Side-chain preferences of a helical minibinder against the toxin RelE

A tyrosine near the end of a long helix stands out among the alanines, valines and leucines that line the site studied here. The site belongs to the addiction module toxin RelE from Gammaproteobacteria, and the binder was a helical miniprotein of 74 residues. All structures and binding outcomes described here were computed, and none was measured.

Target sequence: MRVFKNNEFKKWSKKQGIEDKDLLRAVREMNDGLYDANLGGSVYKKRLAYGGKGKRGGVRTILAFRVRDKAFFMYGFSKNKLANITEKDEVALKALAEVYLNLTNKQLNAAVDAGNLMEVKHEKIDS

Starting binder sequence: MEDFSSFFIRAMIILAELLIILLNEDDNELAEKIIRAFRKLFEEMGDDDSPESRELEKLYDKLVRKYKKKKKKQ

Predicted complex (target, then binder):
């Protein structure tokens, strides 16, 4: 299972204090069918729980996801702002998801090398 | 959060960046998928004649030319 985030999500998530471990936990939940909404195709809305605040992962994420294959975190927004994803935004997210999920491993590596995607560490143990 | 048109435009820019990355790959099928996705998003913009849509149209044309020049359409 490979997990990625695009540059837009990386910038946003860093400001929120979301760590890669929180993304990996969300993906494990996704593999168990636990998500907040299917927006159509392989695009899902998933709420993130992340530490520190204990208030709740009050943030929502949009990811392209295929069970036991790949996950791409594309967009996130804070619950405090309650930003509405428009229907046009959903079309754009679905278009991105289609492309991301069709990248081969070679192409994924090229996208990571170019800084278009960042791979989320999947190792159980660094030691 | 950003305006809705700002995010839509960013998604199109992301697609264009992916196409540029793939110009060094021999995968015409994926490149064509990216081009179709970009065109679909243009159609969703409709008759929007904003400066942003004009810039995206120029970017799209430039990328398609580069793709056709680098790869054979076969």
């Amino acid at each position: 299972m490979r997990v990625f985030k695009n540059n837009e999500f990386k910038k946003w998530s860093k400001k929120q204090g979301i760590e890669d471990k929180d993304l990996l936990r969300a993906v494990r939940e996704m593999n168990d069918g636990l998500y907040d909404a299917n927006l159509g195709g392989s695009v899902y809305k998933k709420r993130l729980a992340y530490g520190g605040k204990g208030k709740r992962g009050g943030v929502r994420t949009i990811l392209a996801f295929r069970v036991r294959d790949k996950a791409f975190f594309m967009y996130g927004f804070s619950k405090n702002k309650l930003a509405n994803i428009t229907e046009k935004d959903e079309v754009a997210l679905k278009a991105l998801a289609e492309v991301y999920l069709n990248l081969t491993n070679k192409q994924l590596n090229a996208a990571v090398d170019a800084g278009n995607l960042m791979e989320v560490k999947h190792e159980k143990i660094d030691s | 959060m950003e305006d809705f048109s700002s995010f839509f435009i960013r998604a199109m820019i992301i697609l264009a960046e992916l196409l540029i990355i793939l110009l060094n790959e021999d995968d015409n099928e994926l490149a064509e998928k990216i081009i179709r996705a970009f065109r679909k998003l243009f159609e969703e913009m409709g008759d929007d004649d904003s400066p942003e849509s004009r810039e995206l149209e120029k970017l799209y044309d430039k990328l398609v030319r580069k793709y056709k020049k680098k790869k054979k359409k076969q």

In the starting model, that tyrosine, target Y100, lay against L18 on the binder's first helix. Along the same binder helix, F7 met target Y75 and L93, F8 met target K88 and A92, and I14 and L15 covered target L96. The second helix placed L30 on target L103, I34 on target V99 and L41 over target V91, A92 and A95. Each variant carried several changes to the binder and was compared with the running best from which it was made, initially the starting design.

The variant F7→M/K40→F/L41→A came out behind in the prediction. Methionine at position 7 kept target Y75 but exchanged target L93 for F77, I85 and D89. On the second helix, A41 only grazed target V91, and F40 found no stable partner. Uncovering the nonpolar patch beneath L41 was a plausible cost, although its share could not be separated from the rest.

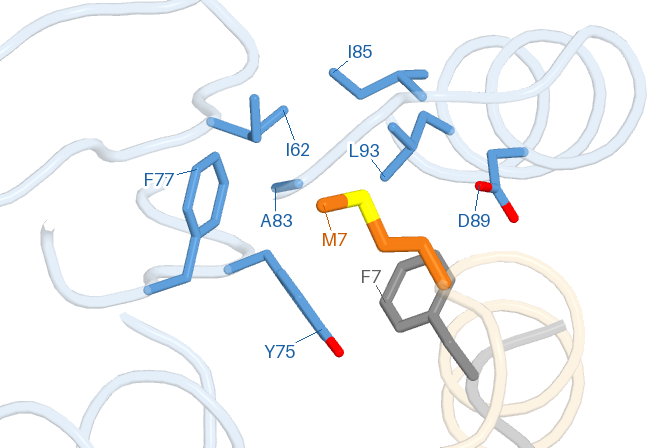
F7→M with target I62, Y75, F77, I85, D89 and L93, the old side chain in gray, the new one in orange and target residues in blue. Throughout, dashed lines are the polar contacts of just the one model drawn; the text goes by what most predictions agree on, which may be fewer bonds.

With R10→K/E17→D/D27→G, the modelled interaction got weaker. Lysine preserved the salt bridge from position 10 to target E8. The shorter D17, however, lost the hydrogen bond to target N116, and glycine in the loop gave up the one to target Q107. Binder E25 also lost its salt bridge with target K106, so a thinning of polar contacts may have been responsible.

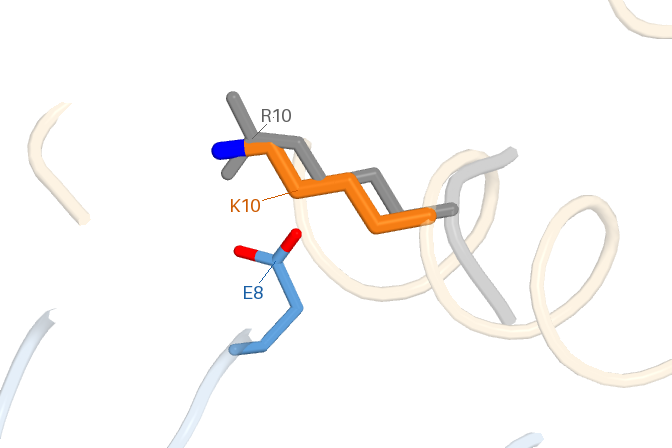
R10→K beside target E8.

F7→Y/F8→R/E25→N was predicted to bind more weakly. Y7 retained the packing of phenylalanine and added a hydrogen bond to the backbone of target M74. R8 still lay on target K88 and A92 but brought a positive charge close to that lysine, while neutral N25 lost the salt bridge with target K106. The poorer pairing of charges may have outweighed the new hydrogen bond.

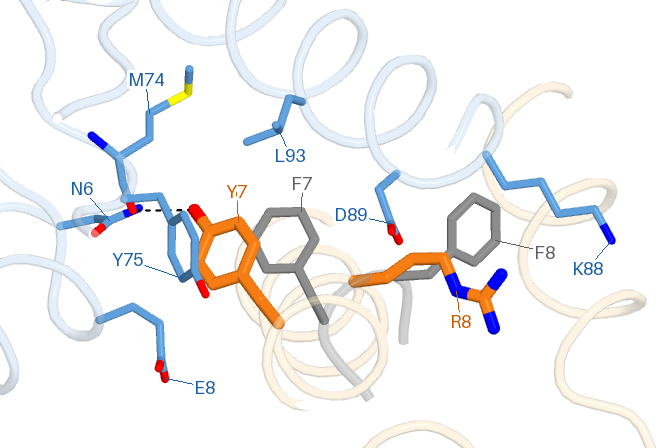
F7→Y/F8→R with target E8, M74, Y75, K88, D89 and L93.

The modelled interface deteriorated sharply with F8→K/D27→W. The binder could not be placed reliably, so its new contacts were unknown. F8 had rested on target K88 and A92, where lysine would replace a nonpolar ring with a potentially repulsive charge. Tryptophan would also be unable to accept a hydrogen bond from target Q107 in the manner of D27.

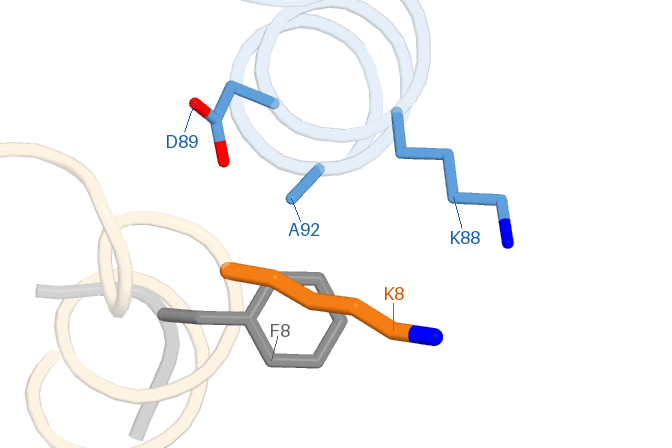
F8→K with target K88, D89 and A92.

E2→L/F7→R/L41→K was predicted to be severely damaging, and the arrangement of the complex became uncertain. E2 had no lasting contact to lose, but F7 had covered target Y75 and L93, and L41 had covered target V91, A92 and A95. Both patches were largely nonpolar and would probably offer little compensation for stripping water from a charged side chain.

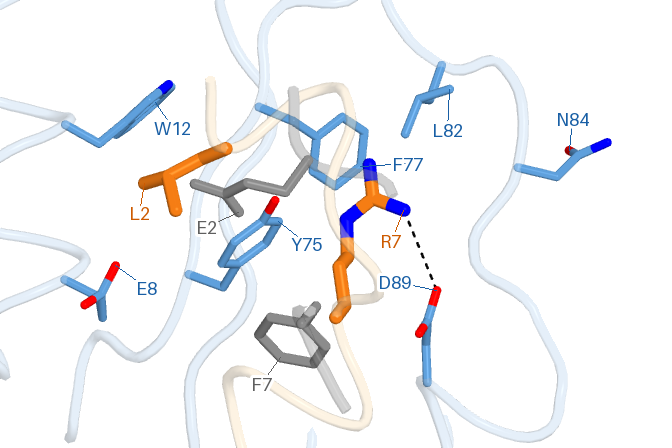
F7→R/E2→L with target E8, W12, Y75, F77, L82, N84 and D89.

L18→I/E25→R/K33→R fell far behind in the prediction and gave no dependable binding mode. Isoleucine branches closer to the backbone than leucine and may have fitted poorly against target Y100 and N116. R25 reversed the charge that had paired with target K106, another possible cause, whereas K33 had only brushed target E98 and N102.

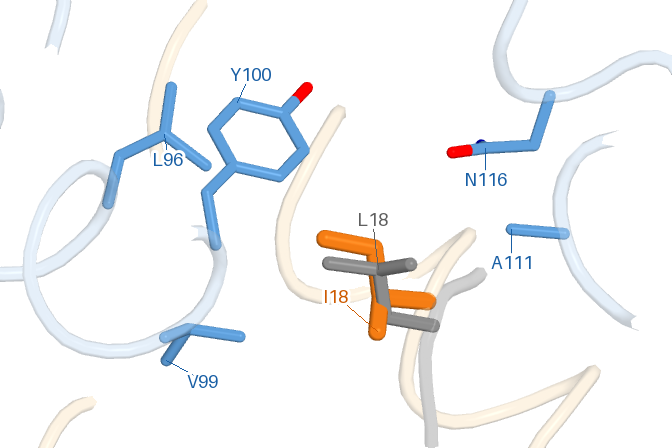
L18→I with target L96, V99, Y100, A111 and N116.

For L18→Y/L30→F, the modelled interaction got much weaker. Y18 stayed on target Y100 and reached V99, L103 and L117, but left N116. F30 shifted from target L103 to V99 and N102. Nearby, binder I21 came off target A114, and binder E25 lost its salt bridge. The rings may have crowded this end of the interface, making contacts of their own at their neighbours' expense.

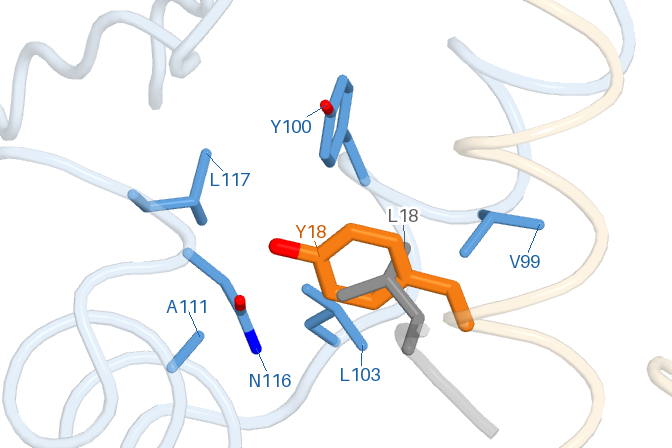
L18→Y among target V99, Y100, L103, A111, N116 and L117.

F4→K/R10→Y/L18→Y was predicted to bind far more weakly, with no trustworthy position for the binder. Besides enlarging the residue facing target Y100, the variant removed the ring that had lain on target T86 and the positive charge paired with target E8. Any of these changes along the first helix could have contributed.

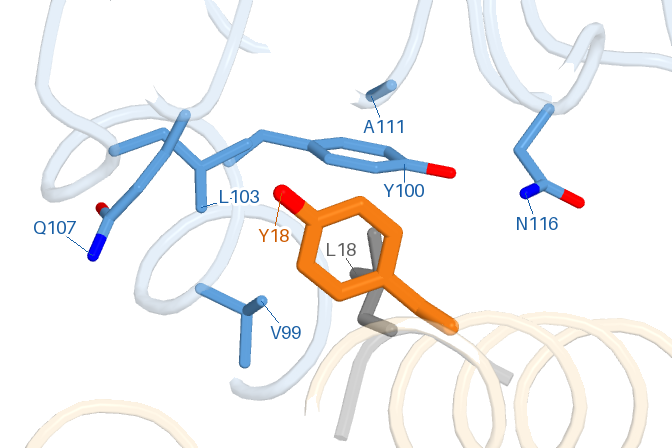
L18→Y with target V99, Y100, L103, Q107, A111 and N116.

The prediction put L18→Q/E25→K/A37→F far behind the running best and left its contacts unresolved. Glutamine would bring a polar amide to the ring of target Y100, and K25 would face target K106 with a like charge. Binder A37 had only just reached target A95, but that did not necessarily leave room for phenylalanine.

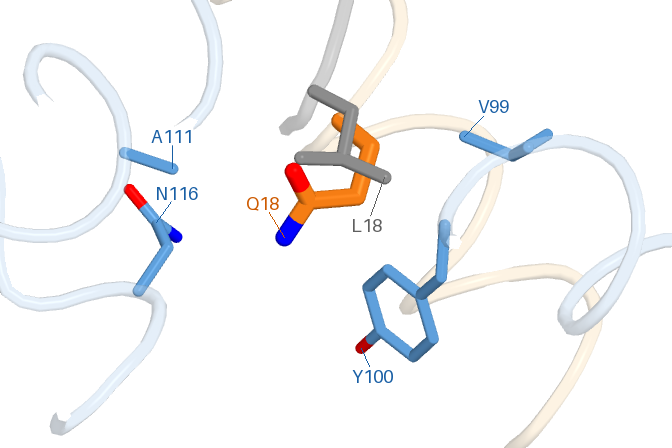
L18→Q with target V99, Y100, A111 and N116.

F4→Y/F7→R/L18→Y caused a large deterioration of the modelled interface, and no reliable geometry emerged. Tyrosine preserved an aromatic ring at the position that had touched target T86. The likelier liabilities were therefore a charge where F7 had met target Y75 and L93, and added bulk beside target Y100.

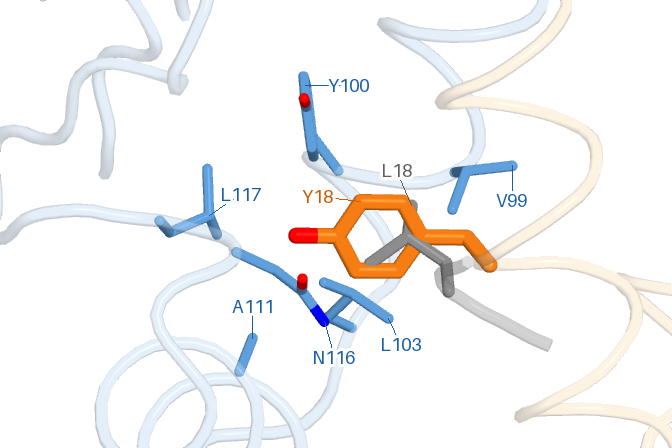
L18→Y with target V99, Y100, L103, A111, N116 and L117.

With M1→F/L15→I, the modelled interaction weakened. F1 did not hold the contact that methionine had made with target Y75. I15 still lay on target L96 and V99, yet binder F8, L30 and L41 lost touch with target K88, L103 and V91, respectively. Such scattered losses suggested a shift in how the binder sat, perhaps from the different branching at position 15.

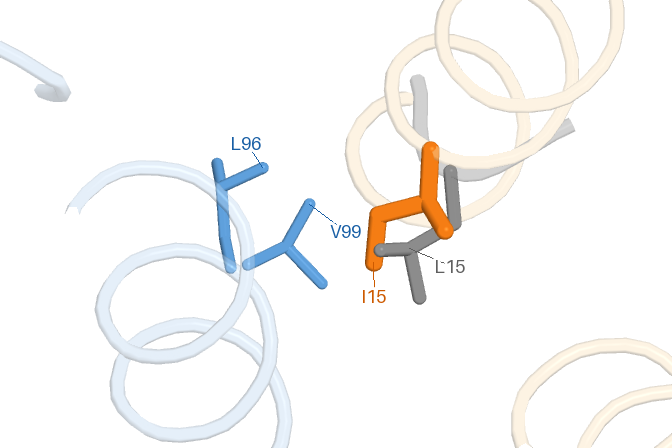
L15→I with target L96 and V99.

R10→Q/L18→A/E25→A was predicted to be highly damaging. The binder's placement was too doubtful to yield contacts, but all three changes took something away. Q10 and A25 lacked the charges that had paired with target E8 and K106, and A18 was probably too short to fill the space against target Y100 and N116.

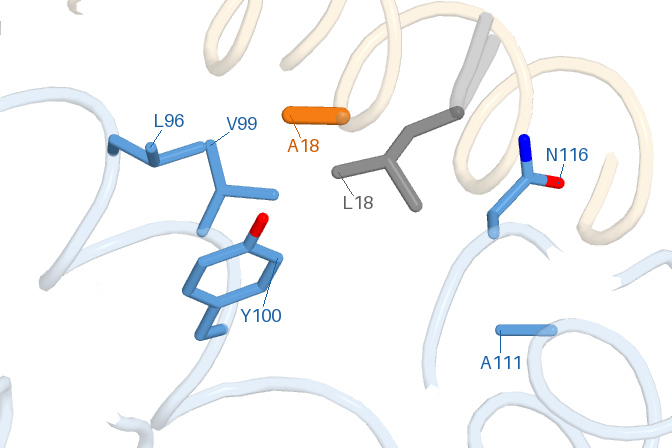
L18→A with target L96, V99, Y100, A111 and N116.

L15→D/L18→K/K40→V came out far behind in the prediction, again without a credible arrangement of the two chains. K40 had scarcely reached target V91, but the two leucines had between them covered target L96, V99 and Y100. Placing charges over this nonpolar centre of the site was the more likely source of the loss.

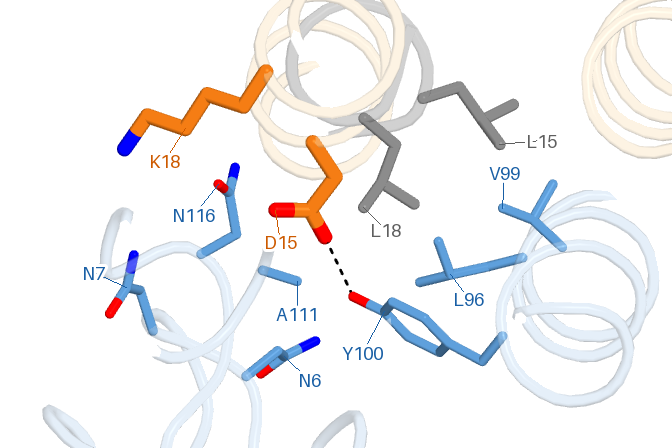
L18→K/L15→D with target N6, N7, L96, V99, Y100, A111 and N116.

L22→F/K33→L was predicted to bind far more tightly and became the running best. Where L22 had met only target Q107, F22 spread across target L103, Q107 and A110. L33 settled against target E98, V99 and N102, a surface that lysine had hardly engaged. Both changes extended the binder's nonpolar face, which probably explained the gain, although neither was tested alone. The improvement came despite the loss of the salt bridge between binder E25 and target K106.

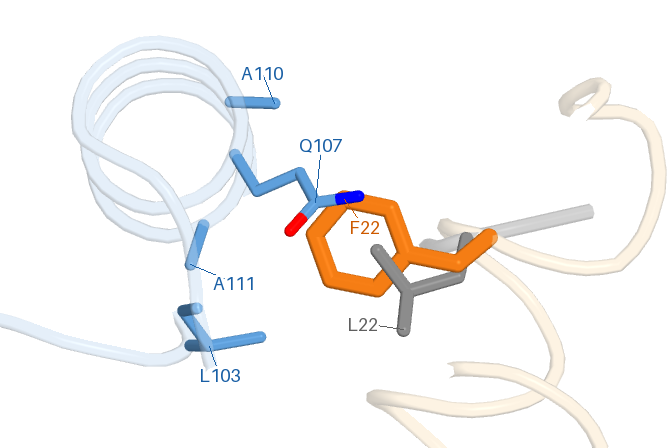
L22→F with target L103, Q107, A110 and A111.

Made on the design carrying F22 and L33, S5→N/E25→L/L41→A was predicted to be damaging. In that running best, S5 formed a hydrogen bond to target D89 and E25 one to target Q107, and both were lost. A41 merely skimmed target V91, A92 and A95, and binder L33 withdrew from target E98 and N102. As in the earlier variant with A41, the result was consistent with a need for leucine's reach, but the missing hydrogen bonds could also have mattered.

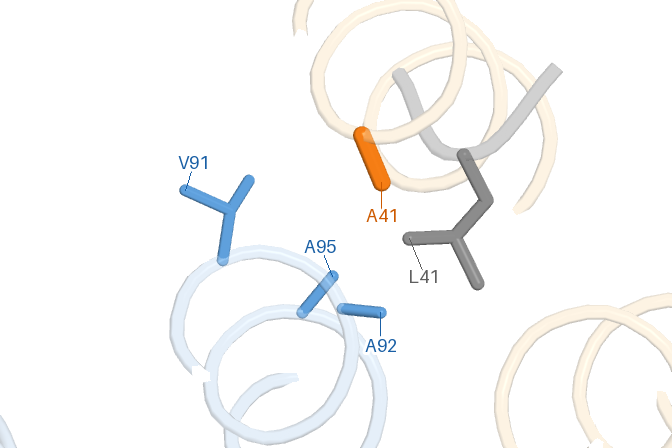
L41→A with target V91, A92 and A95.

The modelled interface deteriorated greatly with F8→Y/F22→W/K40→L. Despite its size, W22 touched only target Q107, giving up target L103 and A110. Y8 kept target K88 and made a backbone hydrogen bond to target D89 but left target A92, and L40 found no lasting partner. Since both leucine and tryptophan covered less than phenylalanine, position 22 appeared to depend on shape more than on bulk.

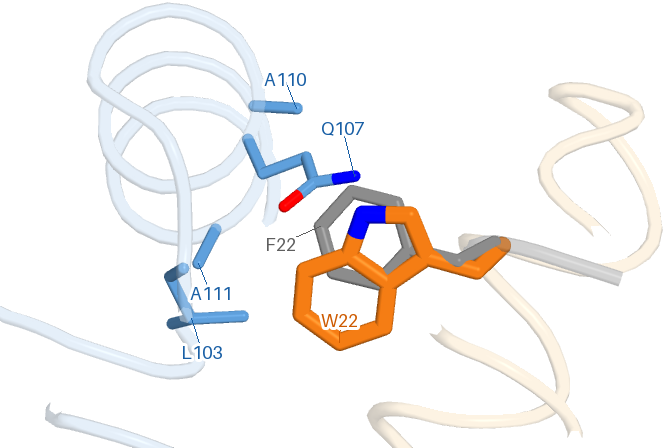
F22→W with target L103, Q107, A110 and A111.

S5→D/I21→T was predicted to be tolerated, finishing about level with the running best, which it did not replace. T21 stayed on target A114 and formed a hydrogen bond to target N116, while binder E17 lost its own bond to that residue. D5 gave up the hydrogen bond to target D89. Binder F22 gained target A111 and binder L15 lost target V99, so gains and losses may have roughly cancelled.

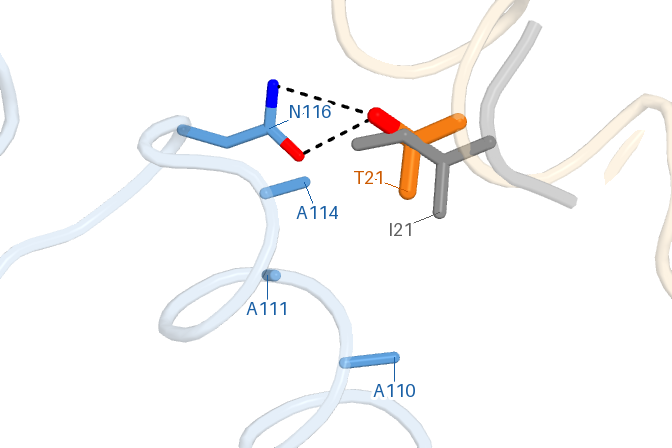
I21→T with target A110, A111, A114 and N116.

F7→I/R10→K/I21→T came out ahead in the prediction and became the running best. I7 kept target Y75 and L93 and added D89, while target A92, previously under the phenylalanine, was now met by binder A11. In the preceding running best, R10 had lain on target E8 without a salt bridge and close to the like charge of target K11. K10 formed the bridge and avoided that approach. T21 again took over the hydrogen bond to target N116, although binder D27 lost its bond to target Q107. K10 and T21 had each appeared in variants that brought no gain, so the benefit may have come from I7 or from the combination.

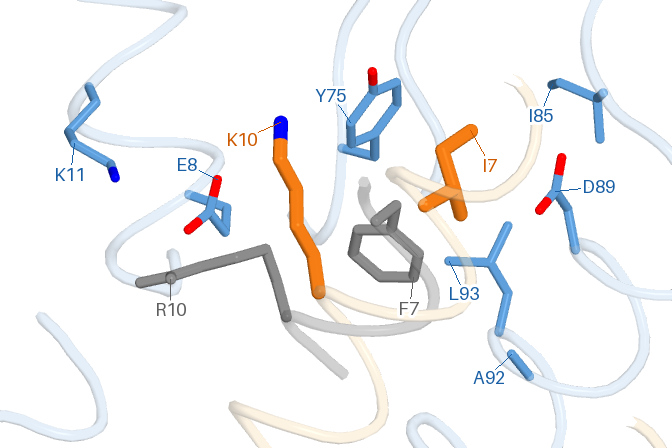
F7→I/R10→K with target E8, K11, Y75, I85, D89, A92 and L93.

This last variant was the best design overall. It carried F7→I/R10→K/I21→T/L22→F/K33→L, had a confidently modelled interface, and was predicted to bind far more tightly than the starting design.

Final binder sequence: MEDFSSIFIKAMIILAELLITFLNEDDNELAELIIRAFRKLFEEMGDDDSPESRELEKLYDKLVRKYKKKKKKQ

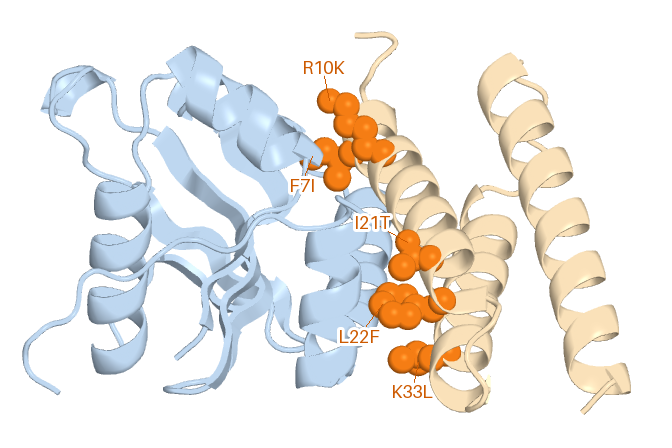
The whole final complex, with the target in pale blue, the binder in pale orange and the side chains that differ from the start as orange spheres.

Taken together, the predictions favored a continuous nonpolar face along the target stretch from K88 to L103, though the role of each position was inferred from grouped changes. At the centre, binder I14, L15 and I34 covered target L96 and V99, and binder L18 met target Y100. Every variant that replaced L18, whether with a smaller, larger, differently branched, polar or charged residue, fell far behind. At one end, the favored binder had isoleucine at position 7 against target Y75 and L93, phenylalanine at 8 against target K88 and A92, and leucine at 41 over target V91, A92 and A95. At the other, the largest predicted gain came with phenylalanine at 22, spanning target L103 to A110, together with leucine at 33 beside target V99.

Around this face, the predictions favored a lysine at position 10 for target E8 and accepted a threonine at 21 for target N116, with glutamate retained at 25 near target Q107. They disfavored variants that put a charge at binder position 7, 8, 15, 18 or 41, set a positive residue near target K88 or K106, trimmed L18 or L41 to alanine, or introduced larger rings such as tyrosine at 18 and tryptophan at 22.